Researcher: A lone lysine, on a loop just past a helix, marks this site on a DinB family protein from Stenotrophomonas.

The target sequence is: MNDLVELMRHKRWIDGSYLELATSATLEGKPELQRELLYWLNHIHIVDQIFYCHLIGKAHGFSSTVSDEVPEANDLRECMLDLDESLIALSEQLNSHAAAASISFRFTDGADGRMTRSQMLLHLSTHGLYHLAVSGAHLTKKGIAIPPMLLTTML

The starting nanobody is: EVQLVESGGGLVQPGGSLRLSCTTSTSISRIFILGWYRQAPGKQRELVASILSEGNLNYADSMKGRFTISRDNARNTVFLEMNNLTTEDTAVYYCNAFRLGTRTKAQDYWGQGTQVTVSS

A model of the two together, with the target as the first chain:
Amino acid sequence: MNDLVELMRHKRWIDGSYLELATSATLEGKPELQRELLYWLNHIHIVDQIFYCHLIGKAHGFSSTVSDEVPEANDLRECMLDLDESLIALSEQLNSHAAAASISFRFTDGADGRMTRSQMLLHLSTHGLYHLAVSGAHLTKKGIAIPPMLLTTML
Amino acid sequence: EVQLVESGGGLVQPGGSLRLSCTTSTSISRIFILGWYRQAPGKQRELVASILSEGNLNYADSMKGRFTISRDNARNTVFLEMNNLTTEDTAVYYCNAFRLGTRTKAQDYWGQGTQVTVSS
Repeated sequence: MNDLVELMRHKRWIDGSYLELATSATLEGKPELQRELLYWLNHIHIVDQIFYCHLIGKAHGFSSTVSDEVPEANDLRECMLDLDESLIALSEQLNSHAAAASISFRFTDGADGRMTRSQMLLHLSTHGLYHLAVSGAHLTKKGIAIPPMLLTTML
Repeated sequence: EVQLVESGGGLVQPGGSLRLSCTTSTSISRIFILGWYRQAPGKQRELVASILSEGNLNYADSMKGRFTISRDNARNTVFLEMNNLTTEDTAVYYCNAFRLGTRTKAQDYWGQGTQVTVSS
């Protein structure tokens, strides 16, 4: 329970750091790099919404986890951070029995899935970290200073 | 707190159409899921249609092709257009808003409901 809360807080922190970079003057001056970062932030946000809906028992309506329509950076920032706060709140409310309970669902490609609530939250943490780490490495290679991402830096 | 006020219900003959409206007390751009549910006498409340803040739409299978959910952000209004109505569509229709929790309270808000009666 506490570990899941820490992971969701870490997720909010790295999402917020990269959204800050995406809205910065540095990347507004580099529209191709800004678009690439927003594309992957949006992908993370789509997956976040899909799994949040599964966690709360509601339909989500996505047919894909990717979109060629890159959202406006400030709109994405507002929506993504609001959902990150809700993921933290959800993780704070989960007791160990509810966290271990399995949910059956369908992936956007139609495949059947079954995961515990704790596995869904773990997935959102590792999924987001994976994509931002890849984006960060690309940006570093292009000479862009990137925010810290390590849990030890947040703590 | 989100207040929801439905309107547009009434009596209609089979094959007819109705448009339901729901006005919210808060900006609908800040509501994660807006939806319409219905409850016929003696039955459980069921989803009719919903729309995510991102614009994604869901329809219950039995409503496909006949009902359309839409929204007008400027007027804080969500709509349900119902076509080719049958007596099986007779129910109280409820507007629903699901707001994200910021510390402890993601929750559903419900309107009072509007009666739709389809009879020949």

How do they meet?

Modeller: Every structure and outcome here is a computational prediction, not an assay result. Numbering runs sequentially along each chain, following no antibody scheme. That lysine, target Lys58, meets binder Ile33, Phe98 and Asp108. Binder Phe32 and Leu100 lie against the helices, while CDR2 follows the loop. Each design makes swaps in the reference, the best nanobody so far.

Researcher: Is phenylalanine 32 to arginine expected to keep, gain or lose binding?

Modeller: It is likely to lose a great deal. In CDR1, Phe32 rests against target Gln49, Tyr52 and Cys53, whereas arginine yields no reliable pose. Burying a charge there is probably costly.

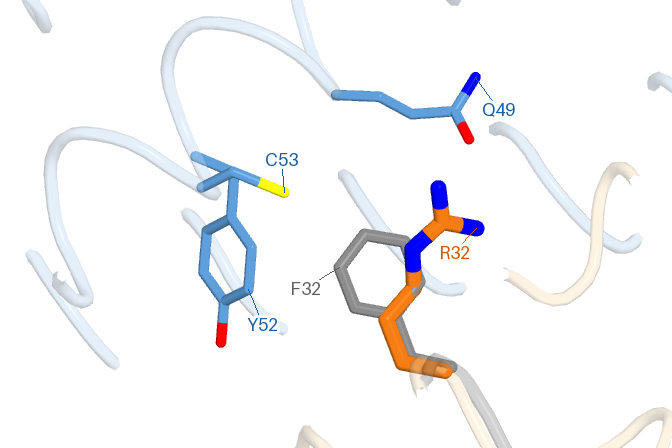
Phenylalanine 32 to arginine, overlaid on the reference pose, with the old side chain gray, the new orange, and target Gln49, Tyr52 and Cys53 blue. These views use one predicted model apiece and draw its polar contacts as dashes; the text counts only contacts that most of the models share.

Researcher: Would phenylalanine 32 to tyrosine, with leucine 57 to proline, mature affinity?

Modeller: No, predicted affinity erodes sharply, and the binder's placement becomes uncertain. A hydroxyl might crowd Phe32's niche, or proline might distort CDR2 where Leu57 grazes target Gly61. Either could be responsible.

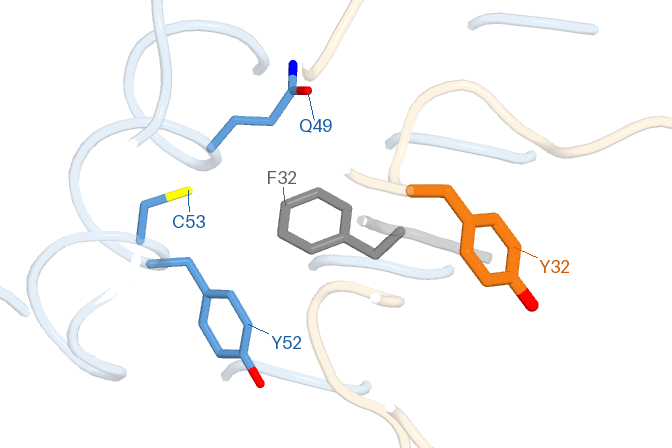
Phenylalanine 32 to tyrosine, beside target Gln49, Tyr52 and Cys53.

Researcher: Summarise the binding consequence of leucine 100 to phenylalanine with threonine 102 to alanine.

Modeller: Greatly reduced predicted binding, with no dependable pose. In CDR3, Leu100 nestles against target Tyr52, Leu83 and Ser86, while Thr102 only brushes target Glu85 and Ala89. I suspect the ring fits poorly, though neither swap is isolated.

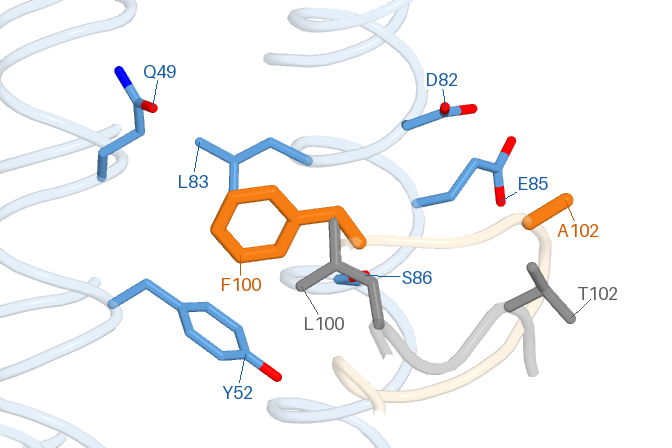
Leucine 100 to phenylalanine and threonine 102 to alanine, near target Tyr52, Leu83, Glu85 and Ser86.

Researcher: Should leucine 57 to phenylalanine with arginine 103 to alanine keep, gain or lose binding?

Modeller: The design is likely to keep it. Either residue at 57 just grazes target Gly61, and neither at 103, in CDR3, holds a steady contact. The reference stays.

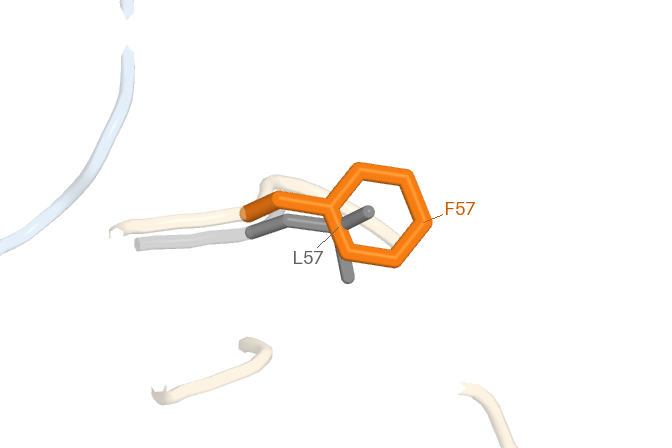
Leucine 57 to phenylalanine, with no target residue close enough to draw.

Researcher: Is leucine 52 to glutamine an affinity-maturing swap?

Modeller: No, modelled affinity falls steeply. Leu52, in CDR2, leans on target His60, and glutamine leaves no trustworthy pose. A polar amide probably cannot replace that nonpolar packing against the ring.

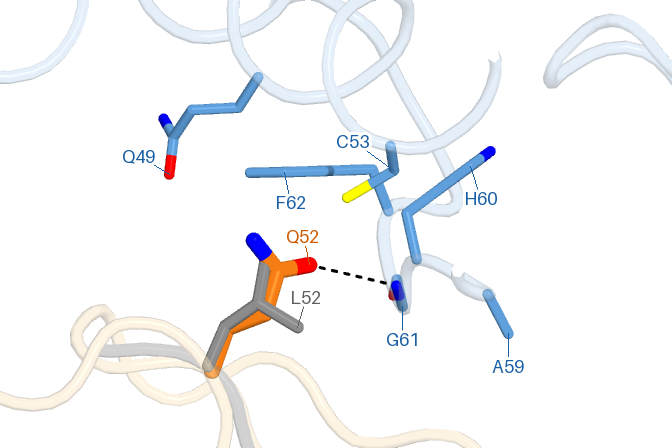
Leucine 52 to glutamine, near target Ala59, His60, Gly61 and Phe62.

Researcher: What is the consequence of leucine 57 to phenylalanine alone?

Modeller: Essentially unaltered predicted binding. The ring skims target Gly61 as leucine does. Binder Glu54 gains contact with target Cys79, but the design does not displace the reference.

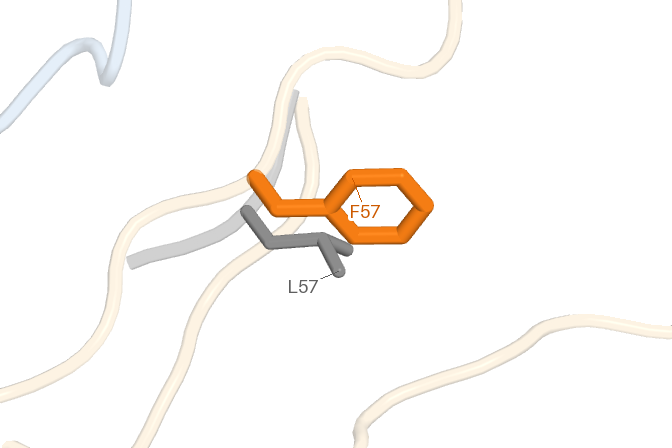
Leucine 57 to phenylalanine, with no target residue within drawing range.

Researcher: Is leucine 100 to phenylalanine with arginine 103 to tyrosine expected to keep, gain or lose binding?

Modeller: It is likely to lose heavily. Leu100's seat on the helices gives way to an uncertain pose. Binder Arg103 has no stable contact to lose, so suspicion again falls on the ring at 100, without proof.

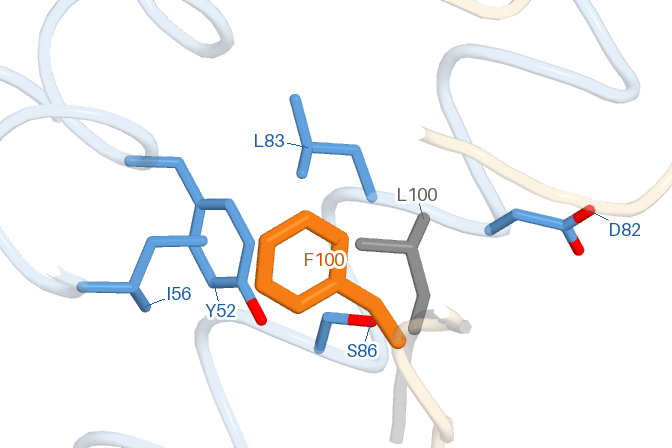
Leucine 100 to phenylalanine, overlaid on the reference pose near target Tyr52, Leu83 and Ser86.

Researcher: Would phenylalanine 32 to serine with leucine 100 to aspartate mature affinity?

Modeller: No, computed affinity erodes severely, and no credible pose emerges. Both original side chains press on target Tyr52. Smaller, polar replacements presumably strip away that hydrophobic cover, though their effects cannot be separated.

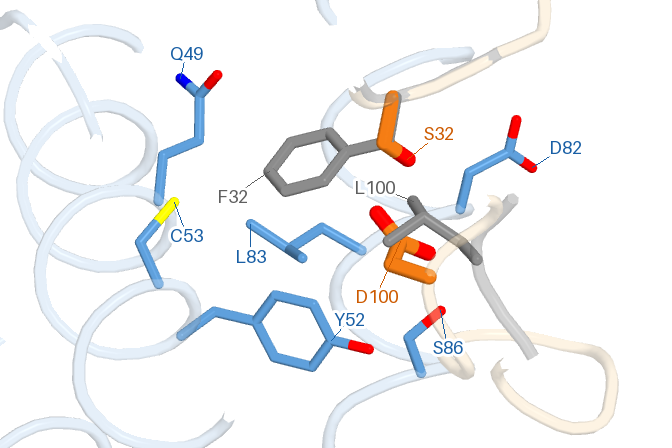
Phenylalanine 32 to serine and leucine 100 to aspartate, overlaid on the reference pose near target Tyr52, Cys53 and Leu83.

Researcher: Summarise the effect of isoleucine 33 to threonine.

Modeller: Reduced predicted binding, with an unsettled pose. Ile33, in CDR1, lies against target Lys58. Lysine has a long hydrocarbon stem, which the smaller, more polar threonine probably covers less well.

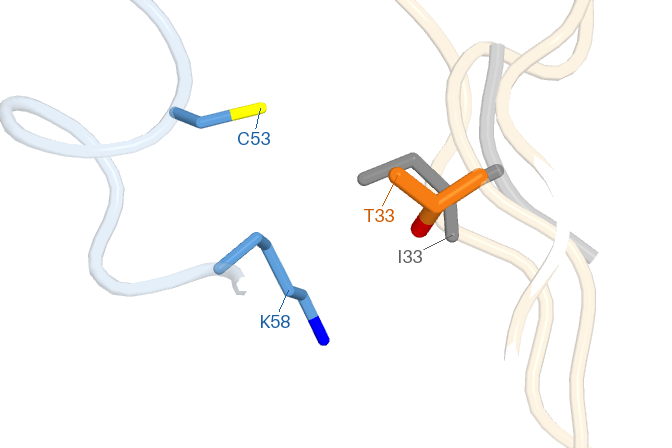
Isoleucine 33 to threonine, beside target Cys53 and Lys58.

Researcher: Should phenylalanine 32 to histidine keep, gain or lose binding?

Modeller: A large loss is likely. No reliable arrangement replaces the packing against target Gln49, Tyr52 and Cys53. Histidine is aromatic but smaller and more polar, suggesting that a ring alone is insufficient.

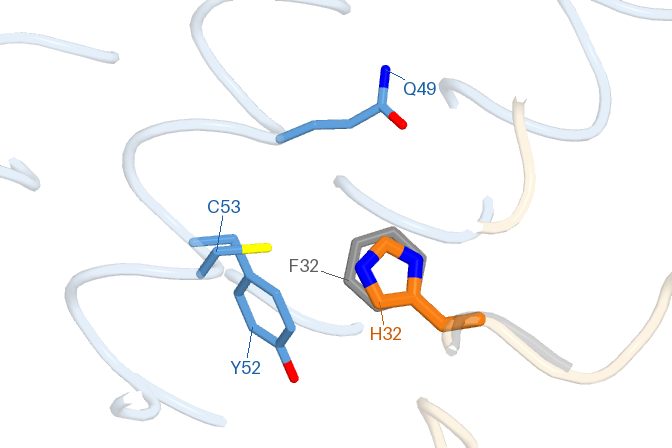
Phenylalanine 32 to histidine, overlaid on the reference pose beside target Gln49, Tyr52 and Cys53.

Researcher: Would arginine 103 to isoleucine count as affinity maturation?

Modeller: No, predicted affinity stays about flat. Arginine has no lasting contact, and isoleucine only brushes target Ala89 and Gln93. Binder Glu54 loses its hydrogen bond to target Gln49, at little apparent cost.

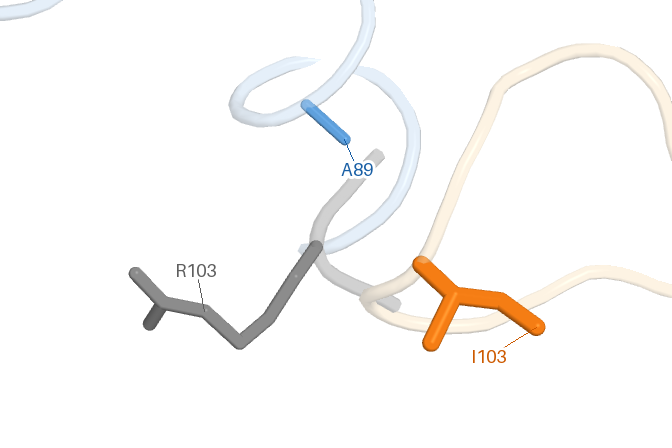
Arginine 103 to isoleucine, beside target Ala89.

Researcher: What does lysine 105 to arginine do to binding?

Modeller: It is predicted to leave it much the same. Either positive side chain at this CDR3 position scarcely reaches target Gln93. The starting nanobody remains the reference.

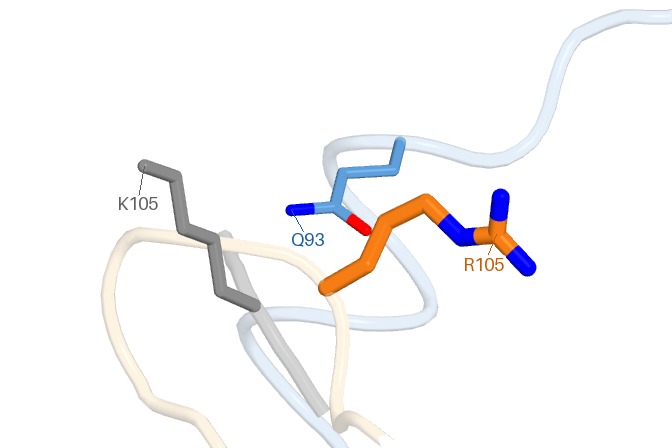
Lysine 105 to arginine, beside target Gln93.

Researcher: Is glycine 101 to arginine with arginine 103 to glutamate expected to keep, gain or lose binding?

Modeller: It is likely to lose binding. Gly101, in CDR3, hydrogen-bonds through its backbone to target Ser86, and the new design has no convincing pose. Arginine may be too bulky there, though the charge reversal at 103 could contribute.

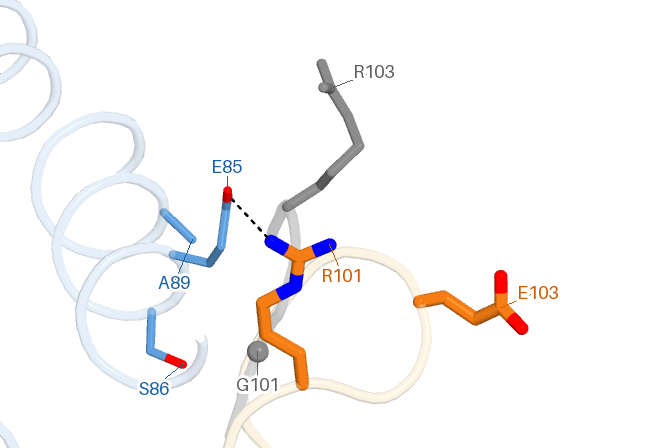
Glycine 101 to arginine and arginine 103 to glutamate, near target Glu85, Ser86 and Ala89.

Researcher: Would serine 53 to arginine mature affinity?

Modeller: Yes, predicted affinity matures. Ser53, in CDR2, has no steady partner, whereas arginine lies against target Cys79 and forms a salt bridge with target Asp82. Its length and charge seem to suit this acidic stretch of helix. This design becomes the reference.

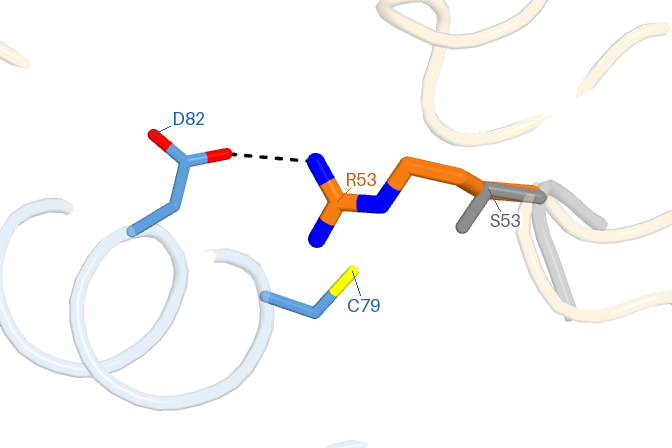
Serine 53 to arginine, beside target Cys79 and Asp82.

Researcher: Summarise the consequence of leucine 57 to isoleucine with glycine 101 to alanine.

Modeller: Enhanced predicted binding. Position 57 still grazes target Gly61. In this reference, Gly101 lightly touches target Tyr52, Ser86 and Ala89, and alanine brushes only the latter two. These contacts do not explain the gain, and neither swap can claim it alone. Both carry forward.

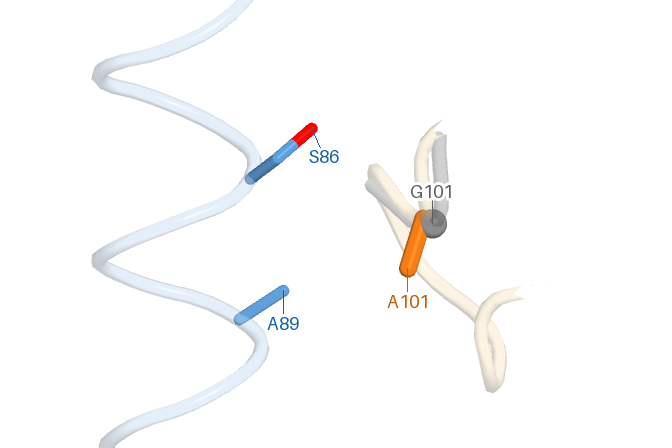
Glycine 101 to alanine, beside target Ser86 and Ala89.

Researcher: Should glutamate 54 to methionine keep, gain or lose binding?

Modeller: It is likely to gain. Glu54, in CDR2, hydrogen-bonds to target His45 and rests on Cys79. Methionine gives up that bond and settles against target Pro71, Leu76 and Cys79, a nonpolar patch that probably prefers an uncharged partner.

Elsewhere, binder Phe32 reaches target Leu83, and binder Asn56 hydrogen-bonds to the backbone of target His60 and Gly61, while binder Asn58 loses its packing against target Ala59. This is the new reference.

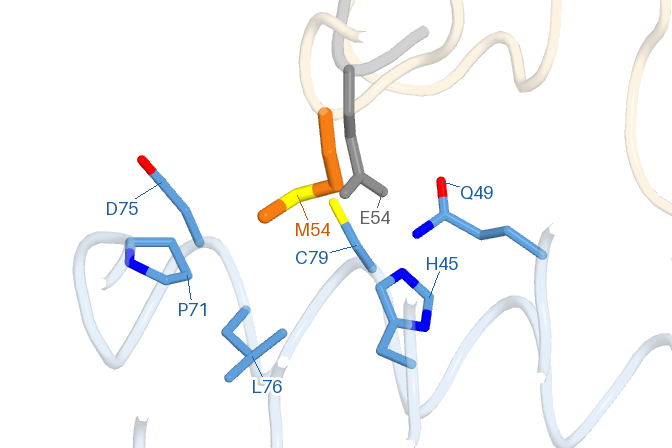
Glutamate 54 to methionine, near target His45, Pro71, Leu76 and Cys79.

Researcher: Would asparagine 96 to aspartate be affinity-maturing?

Modeller: No, computed affinity stays roughly level. Asn96, in CDR3, hardly reaches target Lys58, whereas aspartate forms a salt bridge with it. That lysine already pairs with binder Asp108, so another charge may only repay the cost of shedding its water. The swap is not retained.

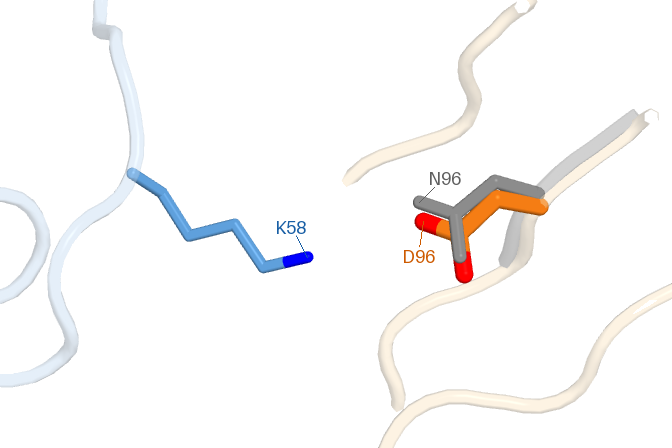
Asparagine 96 to aspartate, beside target Lys58.

Researcher: Which design is best overall?

Modeller: The one combining serine 53 to arginine, glutamate 54 to methionine, leucine 57 to isoleucine and glycine 101 to alanine. It is predicted to bind far better than the start, with a confidently modelled interface.

Its sequence is: EVQLVESGGGLVQPGGSLRLSCTTSTSISRIFILGWYRQAPGKQRELVASILRMGNINYADSMKGRFTISRDNARNTVFLEMNNLTTEDTAVYYCNAFRLATRTKAQDYWGQGTQVTVSS

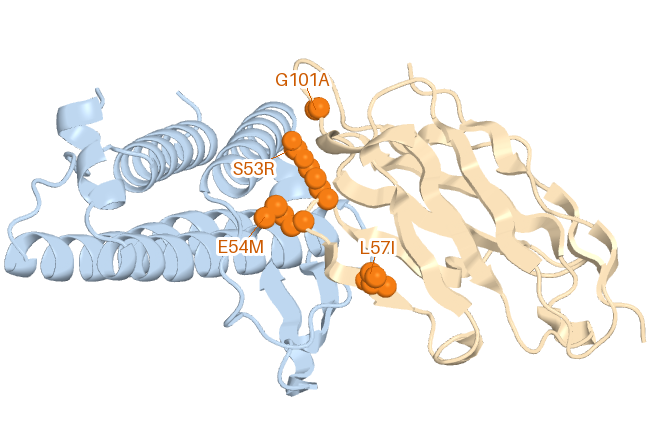
The whole final complex, with the target pale blue, the binder pale orange and side chains that differ from the start as orange spheres.

Researcher: What does this target want from a binder?

Modeller: The predictions favor a closely fitted hydrophobic centre: binder Phe32 and Leu100 against target Tyr52 and Leu83, and binder Leu52 against target His60 and Phe62. Target Lys58 takes nonpolar packing from binder Ile33 and Phe98, plus a countercharge from Asp108, while binder Asn56 hydrogen-bonds to the target loop's backbone.

Around that centre, they favor a long positive side chain at binder position 53, where arginine pairs with target Glu78 and Asp82 in the final model. Binder Arg30 also pairs with that aspartate. At 54, they favor a flexible nonpolar side chain facing target Pro71, Leu76 and Cys79. Position 101 is probably best kept small.

They argue against polar or charged replacements at binder positions 32, 33 and 52 and, from paired swaps only, against a ring or an acid at 100. Little is expected from another acid beside target Lys58, or from peripheral swaps at binder positions 103 and 105.